Designing an antibody Fv against a Pseudoalteromonas globin

The target is a globin from Pseudoalteromonas, possibly a single domain of the protein: MESSLFIKYGGFSRIYKVIEKFYDNILKSETLNAHFKHTNMERLIHHQTSFISSLMGGPDYISDEQLAQAHKNLGINLKDWQEMINILSLTFSEQGISEDDAKQVIAKLETKRDFIVCH

The starting Fv, with its heavy (H:) and light (L:) chains each numbered sequentially, is: VH: QVQLVQSGAEVKKPGASVKVSCKASGYTVPRDSIHWVRQAPGQGLEWMGRINPSSGSTKYAPRLQDRVTMTRDTSTSTVYMELSSLRSEDTAVYYCARNDWDTGTPLAYWGQGTTVTVSS VL: DVVMTQSPLSLPVTLGQPASISCKSSQSLNQGYPVNALNWFQQRPGQSPRRLIYEVSNRDSGVPDRFSGSGSGTDFTLKISRVEAEDVGVYYCMQDAQYPYTFGQGTRLEIK

Here is the predicted structure of the unmutated complex.
């Protein structure tokens, strides 16, 4: 418990519910929803749960190179990134993740921005 | 360990509907989606759609979305696929299949299949 | 829809010899949606399909190690190092990166 947020917040199954809610909110965003029109959302949510879990001290999931390759041609710009971060922060709050813990996760996610955002 | 057991064979006339059941057993599964795949005689496989039995959320193949409805009964761990306005081209074996929860990967477990014959 | 194209469609093989099946997707499977969403299924005569391989190269439990998958992007291959009599059937590739899920046409493997 003391060593990871992953364990503190109930492991993969609980974090999956958080990420599922996050993507529910993403799909309501007029800015972001077009990115996901044909996406296999269940597959995406499962993979994103694994990714966020790794940022929370769970099992390693994906290298930075693999992250960049997965996002290479998606056209995600800085405005999209900021909207996604805002929605994630709100979702963490709604799902009972403390403000301090949410800031830690988001700070780690911010270190990955340059692998995800396109110029 | 995971078993998917489907309802029995059906014979239908054109214009009717068919409802096929798929019951999951042998595990606890909060989020495993159940998919439906059909195979006409001598043909390949066609994905029809899926239902998440936890939430009831559905996604259908665009070609079928006006005629297919998937539902679930959480108390019996059973999902249903209903296909309406049947045509002779809908004659097929209908399979349910489930994702592997641990890896999130598709169609890891399959039912035995349900033969639906549509004839005039 | 992502179109999956298999070749050959008919594959007669001598027992004990290798077999190779190609699958090509109309769109790259290694962008956007994480990891290569390409799967292989076997359907023996009269039976339900059985998944052999997920995410390009991972064998399911109980699948013999003579089966292997490889590839990336749009080009994928299933190999059987030494064909056995029990391998007779139809093999399908399938992508699950996008809805609808789509299968290749199938490759019928037969023993000469």
């Amino acid at each position: 418990m003391e060593s990871s947020l992953f364990i503190k917040y109930g492991g993969f199954s609980r974090i999956y519910k958080v990420i599922e809610k996050f993507y529910d909110n993403i799909l309501k965003s007029e800015t972001l929803n077009a990115h996901f029109k044909h996406t296999n959302m269940e597959r995406l949510i499962h993979h994103q749960t694994s990714f966020i879990s790794s940022l929370m001290g769970g099992p390693d999931y994906i290298s930075d190179e693999q992250l960049a390759q997965a996002h290479k041609n998606l056209g995600i710009n800085l405005k999209d990134w900021q909207e996604m971060i805002n929605i994630l922060s709100l979702t963490f709050s709604e799902q009972g993740i403390s403000e301090d813990d949410a800031k830690q996760v988001i700070a780690k996610l911010e270190t990955k921005r340059d692998f995800i955002v396109c110029h | 360990q995971v078993q998917l057991v489907q309802s029995g064979a059906e014979v239908k006339k054109p214009g009717a509907s068919v409802k096929v059941s798929c019951k999951a057993s042998g595990y606890t599964v909060p989020r495993d989606s159940i998919h439906w795949v059909r195979q006409a005689p001598g043909q390949g496989l066609e994905w029809m759609g899926r239902i998440n039995p936890s939430s009831g959320s559905t996604k259908y193949a665009p070609r079928l979305q006006d005629r297919v409805t998937m539902t679930r009964d959480t108390s019996t761990s059973t999902v249903y696929m209903e296909l309406s306005s049947l045509r002779s081209e809908d004659t097929a074996v209908y399979y349910c299949a489930r994702n592997d929860w641990d890896t999130g990967t598709p169609l890891a477990y399959w039912g035995q299949g349900t033969t639906v014959t549509v004839s005039s | 829809d992502v179109v999956m194209t298999q070749s050959p469609l008919s594959l007669p093989v001598t027992l004990g010899q290798p077999a190779s099946i190609s699958c090509k997707s109309s769109q790259s499977l290694n962008q956007g949606y994480p990891v290569n969403a390409l799967n292989w299924f076997q359907q023996r005569p009269g039976q339900s399909p059985r998944r052999l391989i997920y995410e390009v190269s991972n064998r399911d439990s109980g699948v013999p190690d003579r089966f292997s998958g490889s590839g990336s992007g749009t080009d994928f291959t299933l190999k059987i190092s030494r064909v056995e009599a029990e391998d007779v059937g139809v093999y399908y590739c399938m992508q699950d990166a996008q809805y609808p899920y789509t299968f290749g046409q199938g490759t019928r493997l037969e023993i000469k």

Nothing here is measured by experiment; all structures and effects on binding are computational predictions.

The first variant carries H:R31L in CDR-H1, and its predicted affinity is about the same as that of the starting design. The arginine rests against target Y16 but also lies near the positive charge of target K17. Leucine removes that repulsion and keeps no lasting contact with the target, while H:D32 now sits close to the like-charged target E42. These small gains and losses may cancel. The starting design remains the incumbent, the best design so far and the one on which the next variant is built.

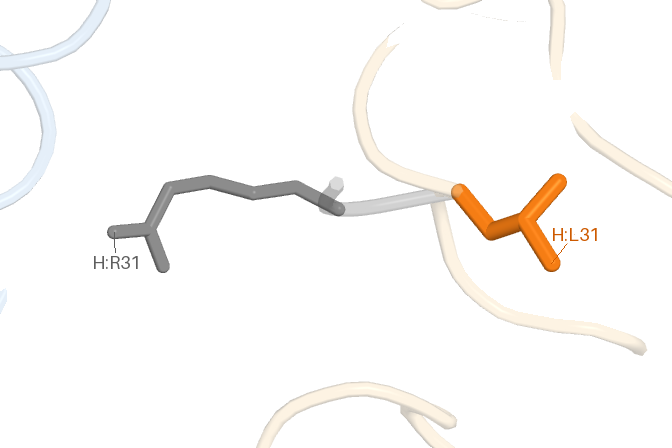
H:R31L, with the old binder laid onto the new pose, the old side chain gray and the new one orange; target residues, blue in close-ups, are too distant to be drawn here. The close-ups each come from a single predicted structure, whose polar contacts are dashed; only those that persist from model to model count as bonds in the text.

With L:D96Y in CDR-L3, predicted affinity is far lower. The aspartate makes a backbone hydrogen bond with target N40 and a salt bridge with target R43. The tyrosine variant cannot be placed reliably on the target, so its contacts are unknown. A plausible reading is that a large neutral ring fits poorly where a short acidic side chain lies beside these polar residues. The mutation is dropped.

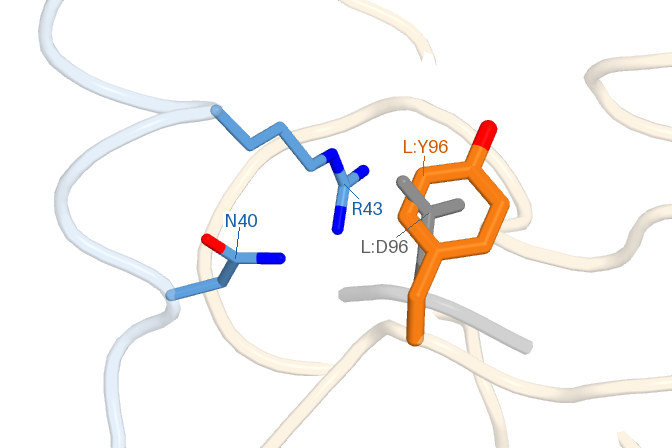
L:D96Y with target N40 and R43.

L:Y33K, in CDR-L1, gives lower predicted affinity. In the incumbent, the tyrosine ring lies against target L44 and H47, whereas the lysine variant has no dependable modelled orientation. Lysine is flexible and costly to strip of water, so it probably makes a poor cover for this partly nonpolar patch, especially with the positive target R43 nearby. The incumbent keeps its tyrosine.

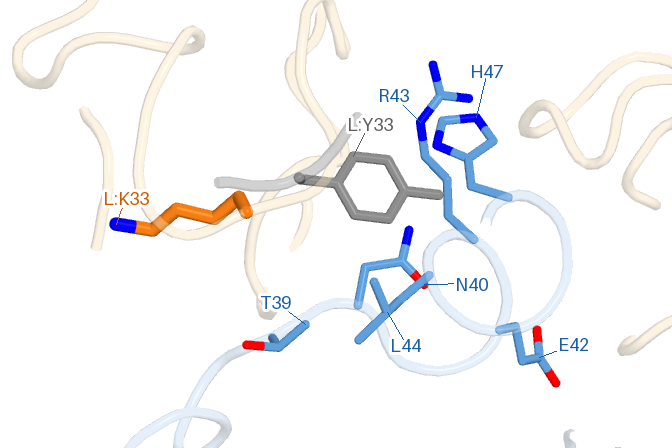
L:Y33K with target residues including R43, L44 and H47.

The next mutation is L:N30L in the same loop, and predicted affinity is higher. Asparagine only grazes target Q69 and A70, but leucine settles against both. It is similar in size and has no amide to satisfy, which likely suits the methyl group of the alanine and the aliphatic stem of the glutamine on this helix.

The neighbouring contacts adjust as well. L:P34 reaches target Y61 and I62, and L:V35 gains a backbone hydrogen bond with target R43. In exchange, L:E55 loses its salt bridge with target R43, and L:Y101 no longer packs against target N40, though it keeps its hydrogen bond. This variant becomes the incumbent.

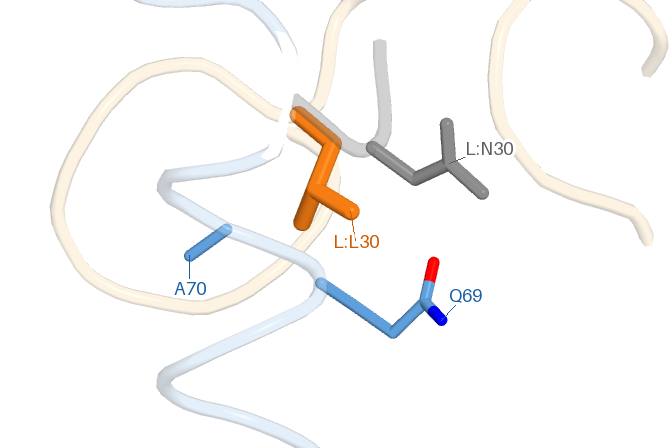
L:N30L with target Q69 and A70.

Combining L:L30R with L:Q98H in CDR-L3 leaves predicted affinity lower. Arginine merely brushes target Q69, giving up the leucine's close fit with Q69 and A70, and histidine makes only marginal contact with target H38, against which the glutamine lay. New packing of L:P34 with target Q66 and of L:Y101 with target N40 apparently does not compensate. Both mutated sites loosen, so neither can be blamed alone, and neither mutation is kept.

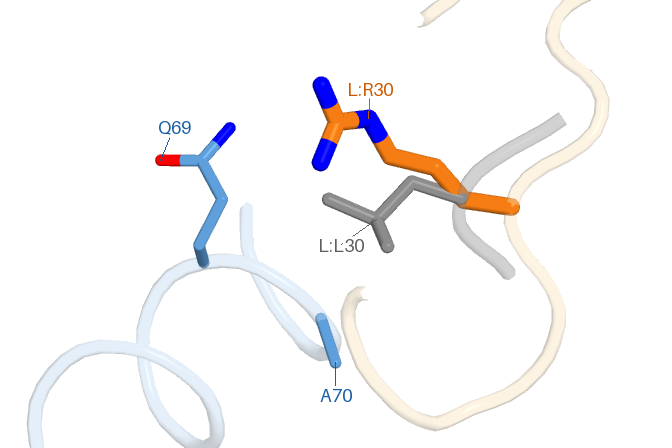
L:L30R with target Q69 and A70.

For the CDR-H3 pair H:D102T and H:G104L, predicted affinity is lower than the incumbent's. Both original residues lie just at the edge of contact with target H46. Threonine loses that contact, while leucine presses against the histidine. Meanwhile H:W101 loses its packing with target Y16 and its backbone hydrogen bond with target H46. In the light chain, L:Y33 gains a hydrogen bond to target R43, and L:P34 trades target H47 for Q66.

Glycine allows backbone conformations that other residues resist, so replacing it may shift the loop and unseat the tryptophan, although the threonine could also contribute. A new contact at a mutated site can come at a cost to its neighbours. The incumbent stands.

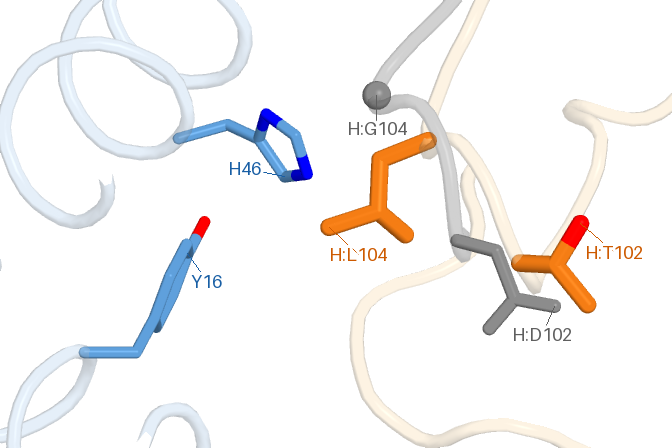
H:G104L and H:D102T with target Y16 and H46.

L:Y33K is next paired with L:A37D, also in CDR-L1, and predicted affinity is far lower. In the incumbent, the tyrosine contacts target H47 and the alanine sits against target R43. The variant yields no trustworthy model of the complex. An aspartate beside an arginine might seem attractive, but a carboxylate needs room and suitable geometry, which an alanine site may not offer. Since the lysine was already unfavorable in the starting design, the aspartate's share is uncertain. Both are discarded.

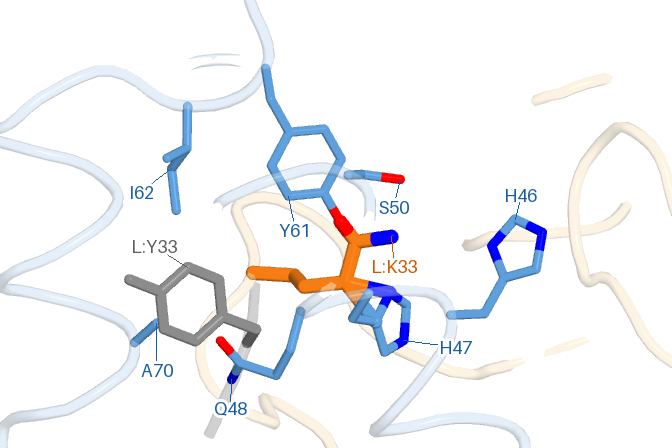
L:Y33K with target residues including H47, Q48, Y61 and I62.

A variant with L:D96Q and L:Y101H in CDR-L3 has much lower predicted affinity. The incumbent's aspartate engages target N40 and R43, and its tyrosine hydrogen bonds to target N40. The new complex is too uncertain for contacts to be read. Glutamine removes a charge and lengthens the side chain, while histidine shortens the reach of the ring, so together they may disturb the fit around target N40. The result agrees with the sensitivity of L:D96 seen earlier, without isolating it. The incumbent is unchanged.

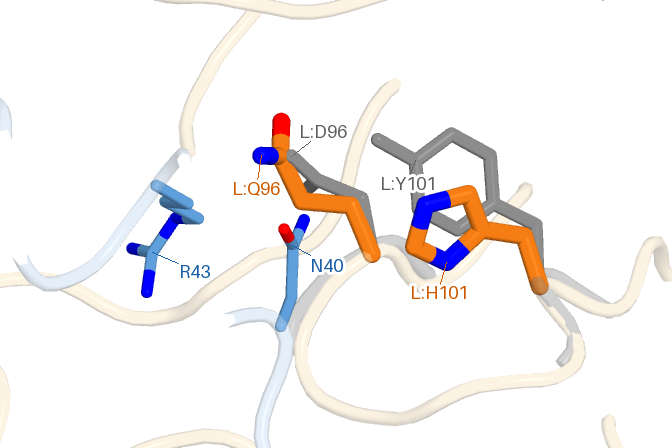
L:D96Q and L:Y101H with target N40 and R43.

When H:S33H in CDR-H1 is combined with L:P34Y in CDR-L1, predicted affinity is far lower. The serine hydrogen bonds to target E42, and the proline nestles among target H47, Y61 and I62. No reliable binding arrangement emerges for their replacements. Each mutation puts an aromatic ring in place of a compact residue, so crowding at either site is a reasonable guess. Neither is carried forward.

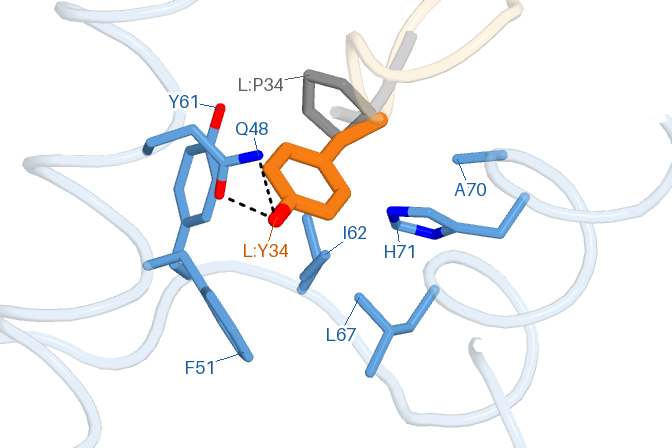
L:P34Y with target residues including Y61, I62, L67 and A70.

H:P30Y in CDR-H1 leaves predicted affinity essentially unchanged. Neither proline nor tyrosine makes a persistent contact with the target, and the only difference elsewhere is that L:P34 loses contact with target H47. The larger side chain presumably adds nothing because it has no partner. The incumbent is retained.

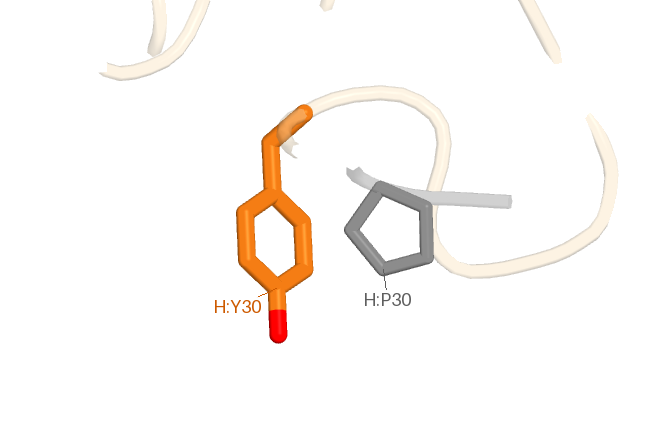
H:P30Y, with no target residue near enough to be drawn.

With L:Y33V and L:V35P together in CDR-L1, predicted affinity is higher. The incumbent's tyrosine packs only against target H47, whereas the smaller valine fits against target R43, L44 and H47. The new proline preserves the backbone hydrogen bond with target R43 and adds packing with target H47. Between them, L:P34 leaves target H47 and Y61 for Q66 and A70, and in the heavy chain H:W101 gains packing with target H46.

A branched valine followed by two prolines restricts the backbone, and may hold the loop in a shape that fits closely against the target's helices. The gain belongs to the pair, since neither mutation is tested alone. Both join L:N30L in the new incumbent.

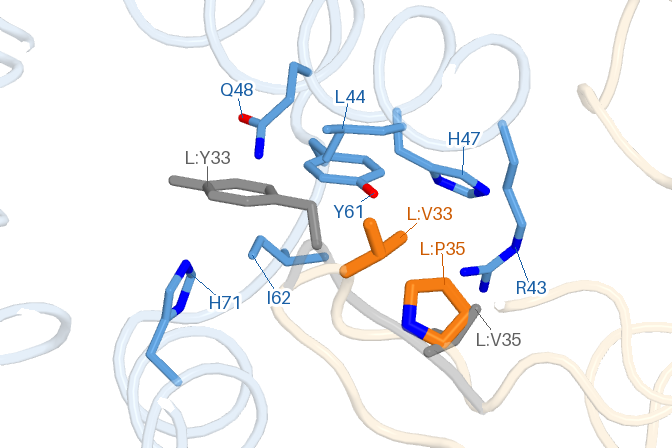
L:Y33V and L:V35P with target residues including R43, L44 and H47.

The following variant combines H:P106S in CDR-H3 with L:Y101F in CDR-L3, and its predicted affinity is higher. The proline had no stable target contact, and the serine just reaches target N40. Phenylalanine, lacking the tyrosine hydroxyl, exchanges a hydrogen bond to target N40 for packing against it.

The surrounding polar network also reorganizes. Target E42 gains a hydrogen bond from H:N52 and loses its salt bridge with H:R50, target R43 switches its salt bridge from L:D96 to L:E55, and target H46 gains a backbone hydrogen bond with H:G104 while losing its packing with H:W101. The benefit may come from this overall reseating, and cannot be assigned to either mutation. It also suggests that the sensitivity of L:D96 involves more than its salt bridge. This variant takes over as the incumbent.

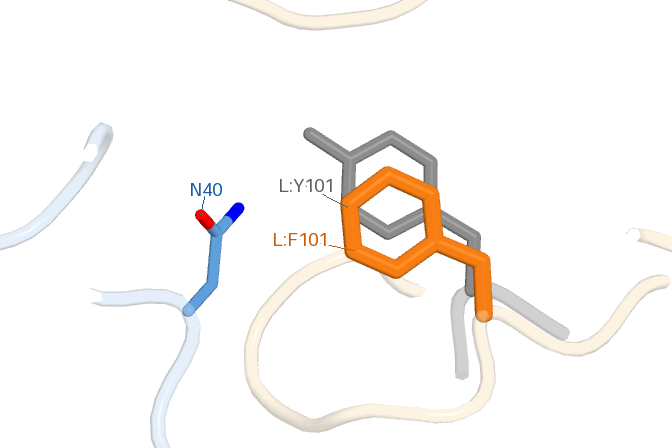
L:Y101F with target N40.

After L:L30W and L:P34F in CDR-L1, predicted affinity is about level with the incumbent's. Tryptophan covers target Q69 and A70, as leucine does. The phenylalanine keeps contact with target I62 and Q66, loses target A70 and makes a backbone hydrogen bond with target Y61. Elsewhere, H:R31 packs against target Y16 and forms a salt bridge with target E20, L:G32 gains a backbone hydrogen bond with target Q48, and L:P35 loses target H47. The contacts do not explain why these additions bring no net benefit. An aromatic replacement for L:P34 is evidently tolerable in this setting, but the incumbent stays.

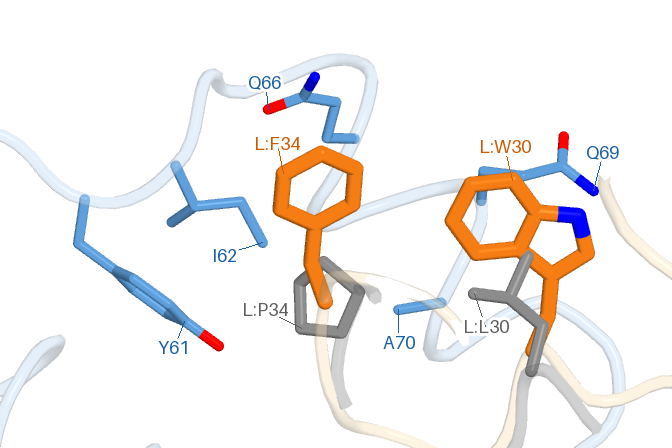
L:P34F and L:L30W with target Y61, I62, Q66, Q69 and A70.

H:S106L together with L:L30Y gives lower predicted affinity. Tyrosine still lies against target Q69 and A70, while the heavy-chain leucine loses the serine's slight contact with target N40. The hydrogen bond from L:Y99 to target N40 and the backbone bond between H:G104 and target H46 disappear, although L:D96 gains a hydrogen bond to target N40. Disturbance of this polar network may account for the decline, but either mutation could be responsible. Both are set aside.

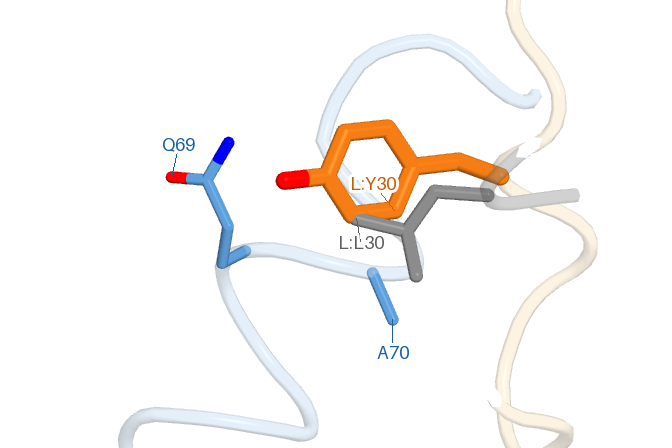
L:L30Y with target Q69 and A70.

With H:T103D in CDR-H3 and L:A97G in CDR-L3, predicted affinity hardly moves. Aspartate, like threonine, only skims target H46. Glycine retains the alanine's hydrogen bond with target N40, which runs between main-chain atoms and so needs no side chain. The incumbent is kept.

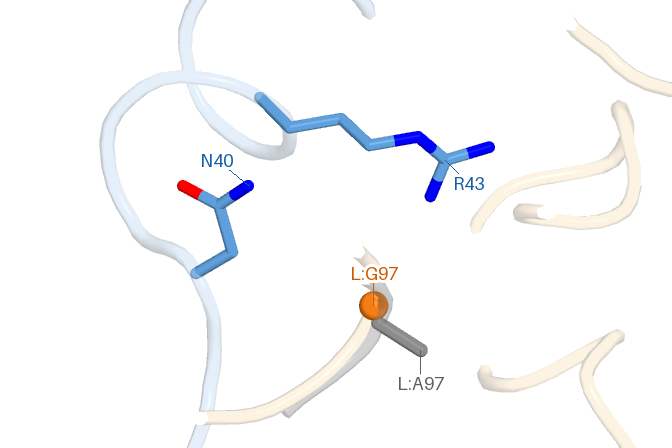
L:A97G with target N40 and R43.

The best design overall carries L:N30L, L:Y33V, L:V35P, L:Y101F and H:P106S. Its predicted affinity is far higher than that of the starting design, and its interface is modelled with confidence.

Its sequence is: VH: QVQLVQSGAEVKKPGASVKVSCKASGYTVPRDSIHWVRQAPGQGLEWMGRINPSSGSTKYAPRLQDRVTMTRDTSTSTVYMELSSLRSEDTAVYYCARNDWDTGTSLAYWGQGTTVTVSS VL: DVVMTQSPLSLPVTLGQPASISCKSSQSLLQGVPPNALNWFQQRPGQSPRRLIYEVSNRDSGVPDRFSGSGSGTDFTLKISRVEAEDVGVYYCMQDAQYPFTFGQGTRLEIK

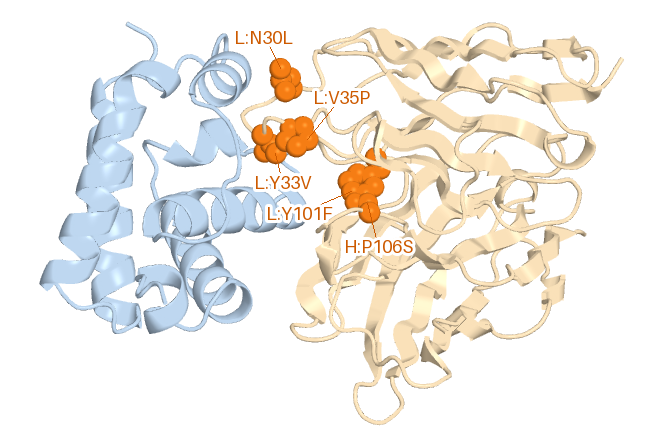
The whole final complex, with the target pale blue, the binder pale orange and the side chains that differ from the start as orange spheres.

Against this globin, the predictions favor a CDR-L1 built from compact nonpolar side chains. L:L30 covers target Q69 and A70, L:V33 fits against target R43, L44 and H47, L:P34 meets target I62, Q66 and A70, and L:P35 rests on target H47. The small L:A37 and the acidic L:E55 flank target R43, while L:G32 bonds to the backbone of target A70.

Along the target loop from H38 to N40, they favor preserving the backbone hydrogen bonds of L:D96, L:A97 and L:Y99, with L:Q98 against target H38 and the aromatic L:Y99 and L:F101 against target N40. The phenylalanine is supported only in combination with H:S106. In the heavy chain, the favored design offers the small polar H:S33, H:N52 and H:N99 to target E42, lays H:W101 against target F12 and Y16, and keeps H:G104 beside target H46.

The predictions argue against replacing L:D96 with a larger neutral residue or putting lysine at the position of L:V33. With less certainty, because the mutations came in pairs, they also disfavor charge at L:L30 or L:A37 and added bulk at H:S33, H:G104 or H:S106. The substitutions tried at H:P30, H:R31, H:T103 and L:A97 make little difference, and no variant that adds aromatic rings to CDR-L1 has higher predicted affinity. Close fit appears to matter more here than side-chain size.